# An antibody Fv against a Crp/Fnr family regulator

The surface this antibody covers is made mainly of two helical stretches and the loop between them. The helices present leucine and isoleucine side chains, while the loop offers an aspartate, a phenylalanine and exposed backbone. The target is a Crp/Fnr family transcriptional regulator from Oscillatoriales, possibly just one domain of it.

Target sequence: MTSTNVNSTTLSLEKIVERIFAFRQITPIDRELLKTVLLSKDSFTSQDHSQINRVYEGVRSGTIWVIKDEK

Starting Fv: VH: QVQLQQSGPRLVRPSQTLSLTCAISGDSISRLLIMWSWIRQSPSRGLEWLGRTLVLVGVFNEYAVSVKSRITVNPDTSRNQFTLQLNSVTPEDTALYYCARGGESERRNALAYWGQGTLVTVSS VL: QSALTQPASVSGSPGQSITISCTGTSSDIGNLDTVTWYQQHPDKAPKVLLYYVNNRPSGVSSRFSGSKSGNTASLTISGLQAEDQADYHCSSLARGSGIVFGGGTKLTVL

Backbone model:
Amino acid sequence: MTSTNVNSTTLSLEKIVERIFAFRQITPIDRELLKTVLLSKDSFTSQDHSQINRVYEGVRSGTIWVIKDEK
Amino acid sequence: QVQLQQSGPRLVRPSQTLSLTCAISGDSISRLLIMWSWIRQSPSRGLEWLGRTLVLVGVFNEYAVSVKSRITVNPDTSRNQFTLQLNSVTPEDTALYYCARGGESERRNALAYWGQGTLVTVSS
Amino acid sequence: QSALTQPASVSGSPGQSITISCTGTSSDIGNLDTVTWYQQHPDKAPKVLLYYVNNRPSGVSSRFSGSKSGNTASLTISGLQAEDQADYHCSSLARGSGIVFGGGTKLTVL
């Protein structure tokens, strides 16, 4: 899969973050999507930083629950 | 001021694991959207990026294809450091090893701060 | 063998301009603007000169400039000075491969 294909159609940081806050959870799939988007970006914009800071603070405050892989 | 201090053995036997540590002062391994890298340098291959780590909601690692099967980079947030482990080394892994921090935003792929370097020799 | 191709050496006289090339592929330099140039003096770690093709960090002389065309990036040093004698490395993000470096160029100031 090329980064152009992924970036242009469905996968964006904003959408991933919206899903996380809508369900108040970060699942293993959410973590993999975050990894894919963040590693594919040439640079991080101020909006990117803001979105990631929302997630970080949500986890720290207990608003967002990190779902671990099945043991 | 950001400083990266490296430590680890300088002589490793073939087939063993090369392990190095990069301790961070003046910054945090958990700083948002900052990536931390290991690089090596040899006369035959020049500079070679080995991998990087991002601490966020967990750990995100990316590794160079050439070493992907043998490398692990582990951040340690409690000690504010990150380590390199390279398994099954051969004399071809002899190099000067550096840790480095990427920049913010548009500089994320530019390595702005470097450790002092550790020359690691792999020989019998 | 480096992923990006640089000349092994370049020389120039004080006051001249010189250019160092860095050639990659469409998977890196050609379609990405993530070229970084480093200067490395003997026994020291590399130092960023330019990032994102032509952006200079604070404290780097305006004598250093960069460009790219197609799959080739270029570093130009104008008004060459003795302290510019060093090794120069280019790097770029490469799709699917992380960061890749050129083989390095030794600049000699005659």

Numbering runs sequentially along each chain rather than following an antibody scheme. Binder residues carry VH or VL, and unprefixed residues belong to the target. Every structure and binding effect here is computed, not measured.

At the start, VH L32, VH L33, VH M35, VH L56 and VH F60 lie against the helices. VH S105, VH R108 and VH N109 hydrogen-bond to the backbone between L38 and F44, and VL T34 rests against D42. Each round edits the baseline, meaning the best design so far.

## Round 1: VL L32->S + VL D33->N

Relative to the starting design, VL L32->S + VL D33->N is predicted to bind better. In CDR-L1, position 32 only grazes D42 with either side chain, while position 33 goes from no steady contact to a light touch on D42. Removing a negative charge near that aspartate plausibly helps, although this round cannot separate the edits. Both enter the baseline.

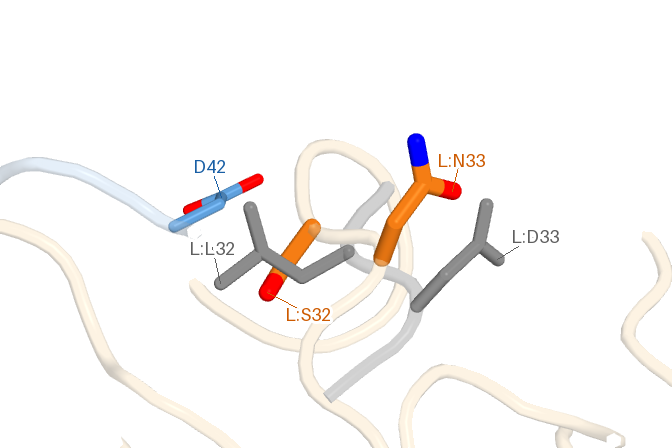
VL L32->S + VL D33->N beside D42, with old side chains in gray, new ones in orange and target residues in blue. The close-ups each come from a single predicted structure, whose polar contacts are dashed; the description keeps to bonds found in a majority of the models.

## Round 2: VH S105->G

The binder with VH S105->G is expected to bind more avidly than the baseline. This CDR-H3 residue gives up its side-chain hydrogen bond to F44 but keeps the one between their backbones. Elsewhere, VH L32 gains contact with Y56 and VL Y52 with S43, so the Fv may settle a little differently. The glycine is carried forward.

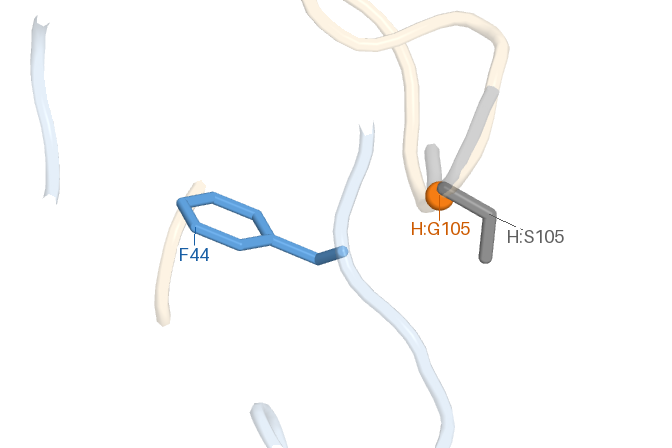
VH S105->G beside F44.

## Round 3: VH F60->E + VL S32->R

The predicted effect of VH F60->E + VL S32->R is a loss of binding. The CDR-H2 phenylalanine lies across R31, L34, K35 and L38; glutamate forms a salt bridge with R31 and still touches K35, but leaves both leucines. The new arginine pairs with D42 and bonds to the S40 backbone. Exposed salt bridges may be poor payment for hydrophobic packing, though either edit could be responsible. Neither is kept.

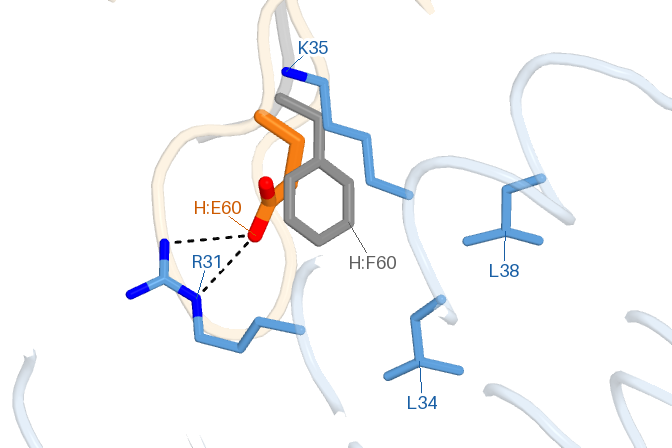
VH F60->E with R31, L34, K35 and L38.

## Round 4: VH G105->L

VH G105->L is expected to yield a binder about equivalent to the baseline. Leucine preserves the backbone bond to F44 and adds packing against that residue. VH L33 gains L38, while VH E106 loses S43. There seems to be room for a side chain here, but no net benefit from this one, and glycine stays.

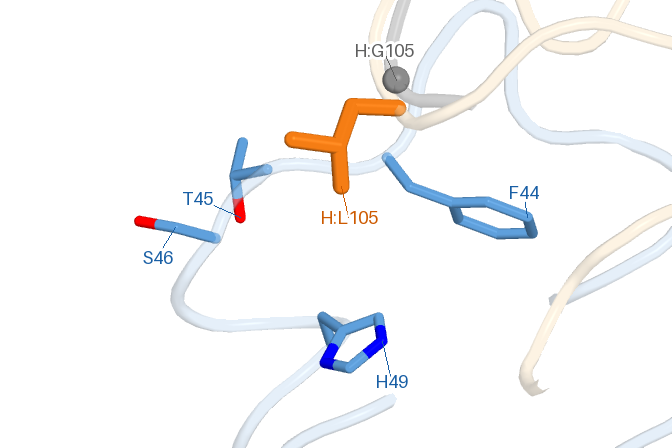
VH G105->L with F44, T45, S46 and H49.

## Round 5: VH V59->W + VH R108->G

Relative to the baseline, VH V59->W + VH R108->G is predicted to bind far worse. Tryptophan keeps valine's backbone bond to R31. The arginine, however, bonds to the backbone of L38 and K41 and lies along the loop from K41 to F44, and glycine replaces none of this. Other binder contacts with H49, L38 and S43 also go. The missing arginine is the likelier cause, though it is not isolated, and the pair is dropped.

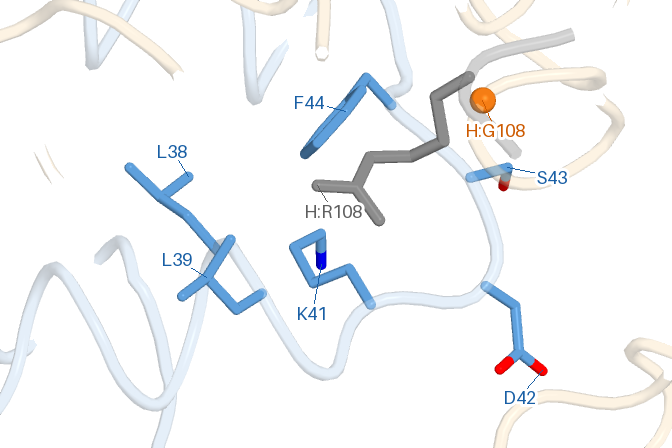
VH R108->G with L38, L39 and K41 through F44.

## Round 6: VH R52->M + VH N61->Q

With VH R52->M + VH N61->Q, the Fv is expected to bind less avidly than the baseline. Within CDR-H2, methionine trades arginine's hydrogen bond to the L39 backbone for simple packing, while glutamine retains the backbone bond to K35. VH E62 gains a salt bridge to K35, but other residues lose their packing against L38, L39 and I52. The fit to the helices may have loosened, and the baseline stands.

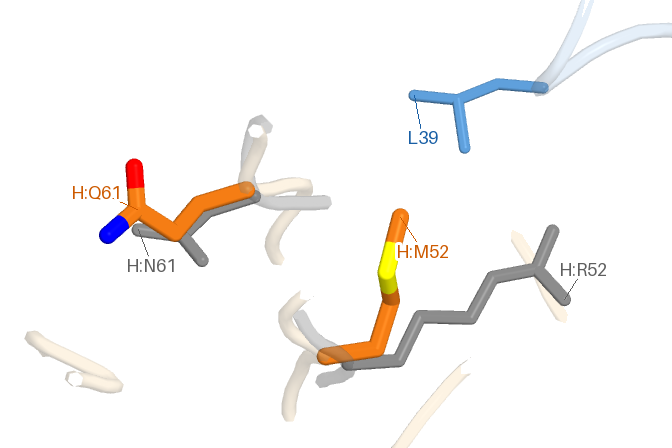
VH R52->M + VH N61->Q, shown with L39.

## Round 7: VH N109->S

For VH N109->S, the computed call is a loss. Asparagine hydrogen-bonds to the backbone of K41 and D42, whereas serine makes no lasting contact. It is presumably too short to reach the loop from this point on CDR-H3, and it is not adopted.

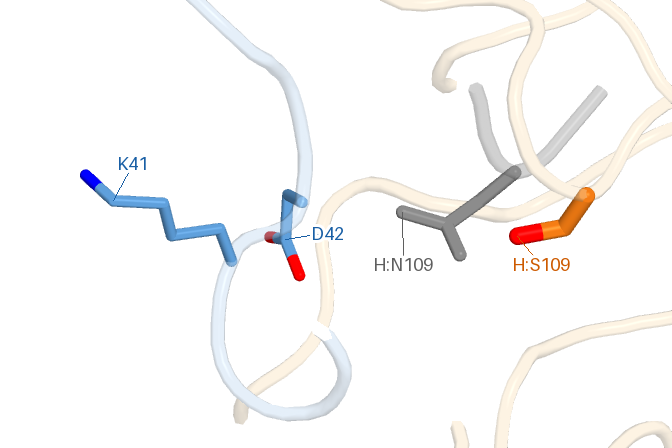
VH N109->S beside K41 and D42.

## Round 8: VH M35->L

Applied to the baseline, VH M35->L gives about the same modelled binding. The CDR-H1 methionine rests on L39, which the shorter, branched leucine only brushes. That contact apparently contributes little. Methionine stays.

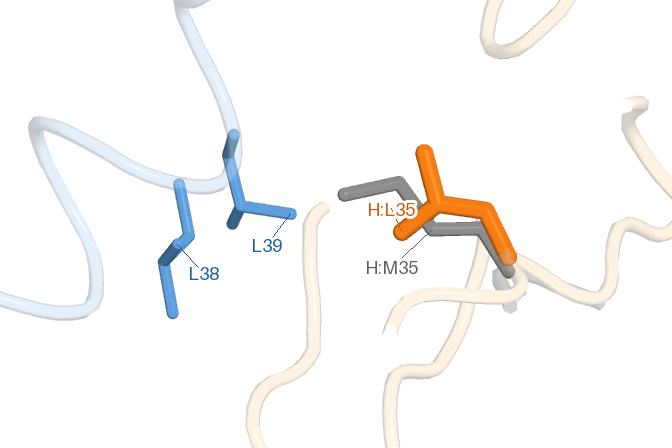
VH M35->L beside L38 and L39.

## Round 9: VH L33->I

Compared with the baseline, VH L33->I is predicted to bind about the same. Isoleucine meets F44, H49 and I52 just as leucine does, although nearby VH M35 slips off L39. This patch seems to accept either aliphatic shape, and the baseline keeps leucine.

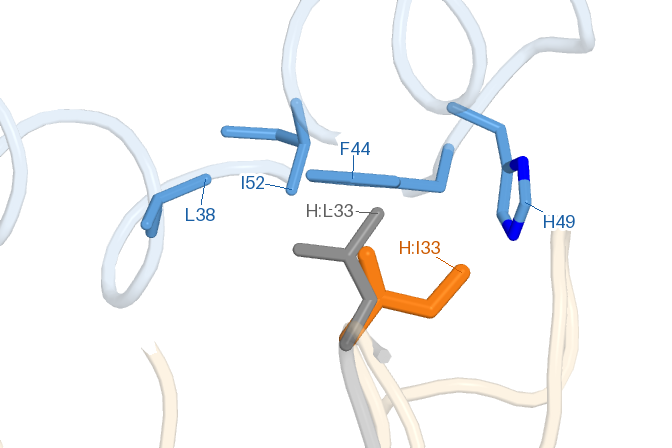
VH L33->I with L38, F44, H49 and I52.

## Round 10: VL T34->N

The binder with VL T34->N is expected to hold the target less tightly. Threonine simply sits against D42; asparagine adds hydrogen bonds to its backbone and side chain, and VL S32 bonds to it too. But VH N109 loses its bond to the D42 backbone, and VL Y52 leaves S43. The new bonds may displace a better arrangement, and threonine is retained.

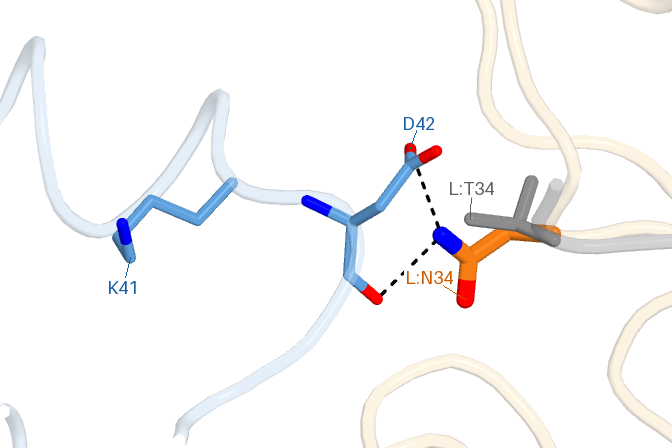
VL T34->N beside K41 and D42.

## Round 11: VH R108->D + VH N109->E

The prediction for VH R108->D + VH N109->E is a large loss. The variant cannot be placed reliably on the target, so there are no new contacts to read. Both original side chains bond to target backbone, probably as donors to carbonyls. Carboxylates cannot do that, and would be expected to repel D42 as well. Both edits are discarded.

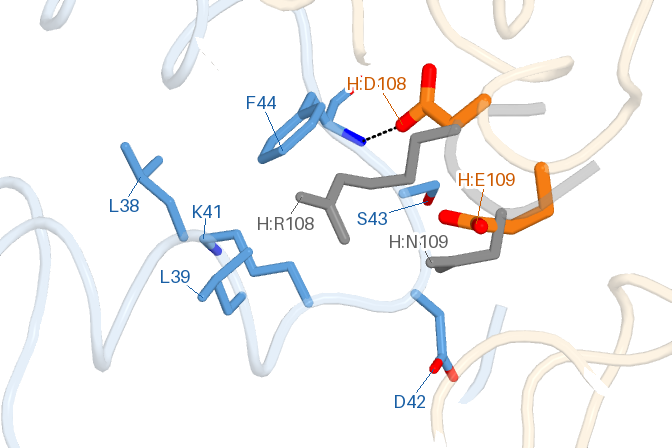
VH R108->D + VH N109->E with L38, L39 and K41 through F44.

## Round 12: VH M35->F + VH G105->I

VH M35->F + VH G105->I is predicted to yield a looser binder. Phenylalanine keeps L39 and reaches F44, while isoleucine keeps the F44 backbone bond and leans on F44 and T45. Against that, VH N61 loses its backbone bond to K35, VL N33 loses one to D42, and VH E106 leaves S43. The combined bulk may shift the Fv off these contacts. Neither edit is kept.

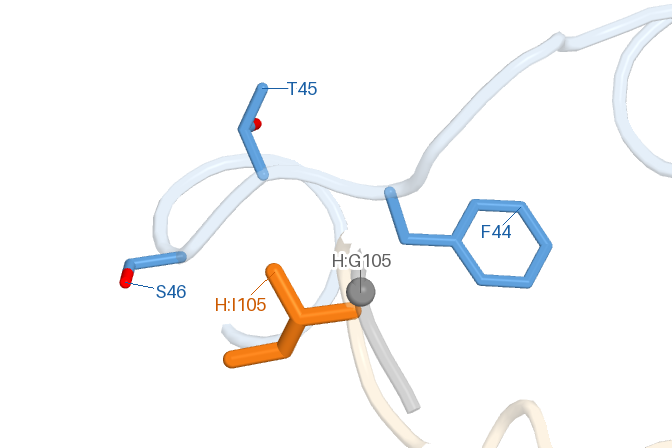
VH G105->I with F44, T45 and S46.

## Round 13: VL Y52->R

Relative to the baseline, VL Y52->R is predicted to bind about equally well. The CDR-L2 tyrosine touches D42 and S43; arginine keeps only S43, and the VL N33 backbone bond to D42 disappears. The contacts do not explain why these losses cost so little. Tyrosine remains.

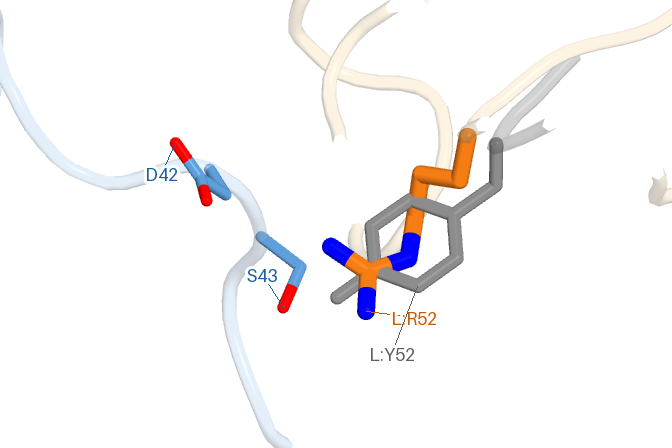
VL Y52->R beside D42 and S43.

## Round 14: VL T34->H

With VL T34->H, the Fv is expected to bind far less avidly. Like asparagine, histidine adds hydrogen bonds to D42 that threonine lacks, and VL Y52 gains one too. Yet the backbone bonds from VH G105 to F44 and VH V59 to R31 are lost, along with the VH E106 contact on S43. Both larger polar replacements thus appear to engage D42 at the expense of VH. Threonine stays.

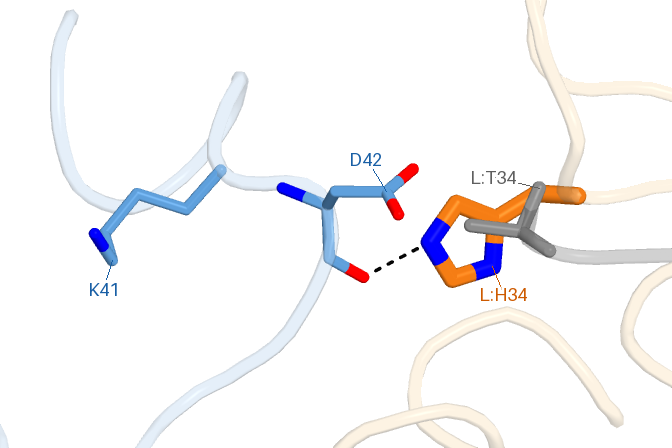
VL T34->H beside K41 and D42.

## Round 15: VH L33->I + VL N33->D

The computed call for VH L33->I + VL N33->D is a large loss. Isoleucine again preserves the contacts with F44, H49 and I52. Aspartate loses asparagine's backbone bond to D42 and hardly reaches it, and VL Y52 leaves S43. Since the isoleucine alone is neutral in round 9, suspicion falls on the aspartate, plausibly through repulsion of D42, which also fits round 1. The baseline is unchanged.

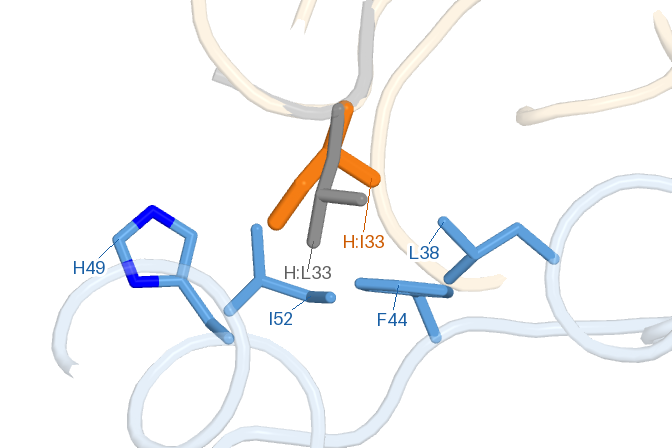
VH L33->I, shown with L38, F44, H49 and I52.

## Round 16: VH N109->H

VH N109->H is predicted to yield a tighter binder. Histidine keeps the hydrogen bond to the K41 backbone and lies against D42 instead of bonding to it. VH M35 loses L39 and VH F60 loses L34. The ring may cover the loop better while retaining the reach that serine lacks, though the contacts alone do not settle this. Histidine enters the baseline.

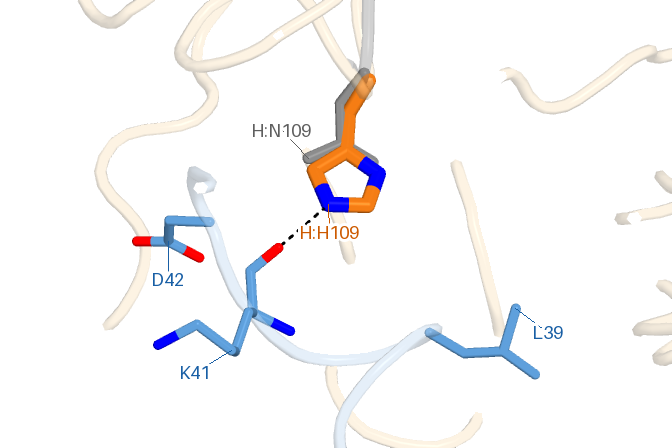
VH N109->H with L39, K41 and D42.

## The final design

The best design overall carries VH S105->G + VH N109->H + VL L32->S + VL D33->N. It is predicted to bind far better than the start, and its interface is modelled with confidence.

Final Fv: VH: QVQLQQSGPRLVRPSQTLSLTCAISGDSISRLLIMWSWIRQSPSRGLEWLGRTLVLVGVFNEYAVSVKSRITVNPDTSRNQFTLQLNSVTPEDTALYYCARGGEGERRHALAYWGQGTLVTVSS VL: QSALTQPASVSGSPGQSITISCTGTSSDIGNSNTVTWYQQHPDKAPKVLLYYVNNRPSGVSSRFSGSKSGNTASLTISGLQAEDQADYHCSSLARGSGIVFGGGTKLTVL

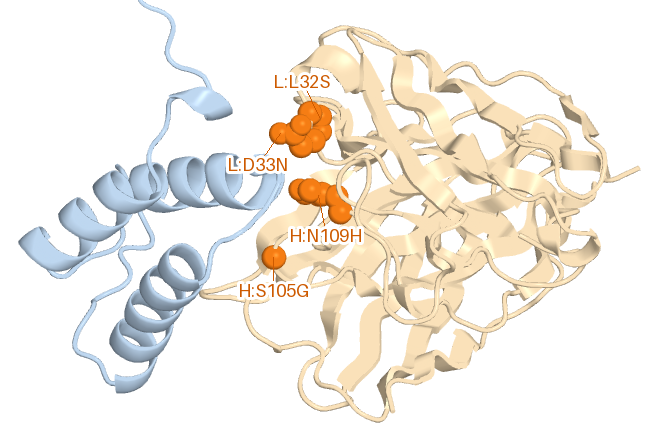
The whole final complex, with the target in pale blue, the binder in pale orange and side chains that differ from the start as orange spheres.

## What this target wants from a binder

The predictions favor side chains that can donate hydrogen bonds to the backbone from L38 to D42: arginine at VH 108 and histidine at VH 109, where asparagine comes second and serine falls short. At VH 105, glycine does better than serine, and leucine does about as well as glycine.

Over the helices and F44, they favor hydrophobic cover. VH L32 and VH L56 meet I52 and Y56, and leucine or isoleucine serves at VH 33. VH F60 on L38 and the VH R52 bond to L39 look worth preserving, though that evidence comes from paired edits. VH 35 tolerates leucine, and on the loop VL 52 tolerates arginine.

Around D42, they favor neutral asparagine at VL 33 and compact threonine at VL 34. They argue against acidic side chains facing this loop, larger polar residues at VL 34, and extra hydrogen bonds or salt bridges that come at the cost of existing VH contacts.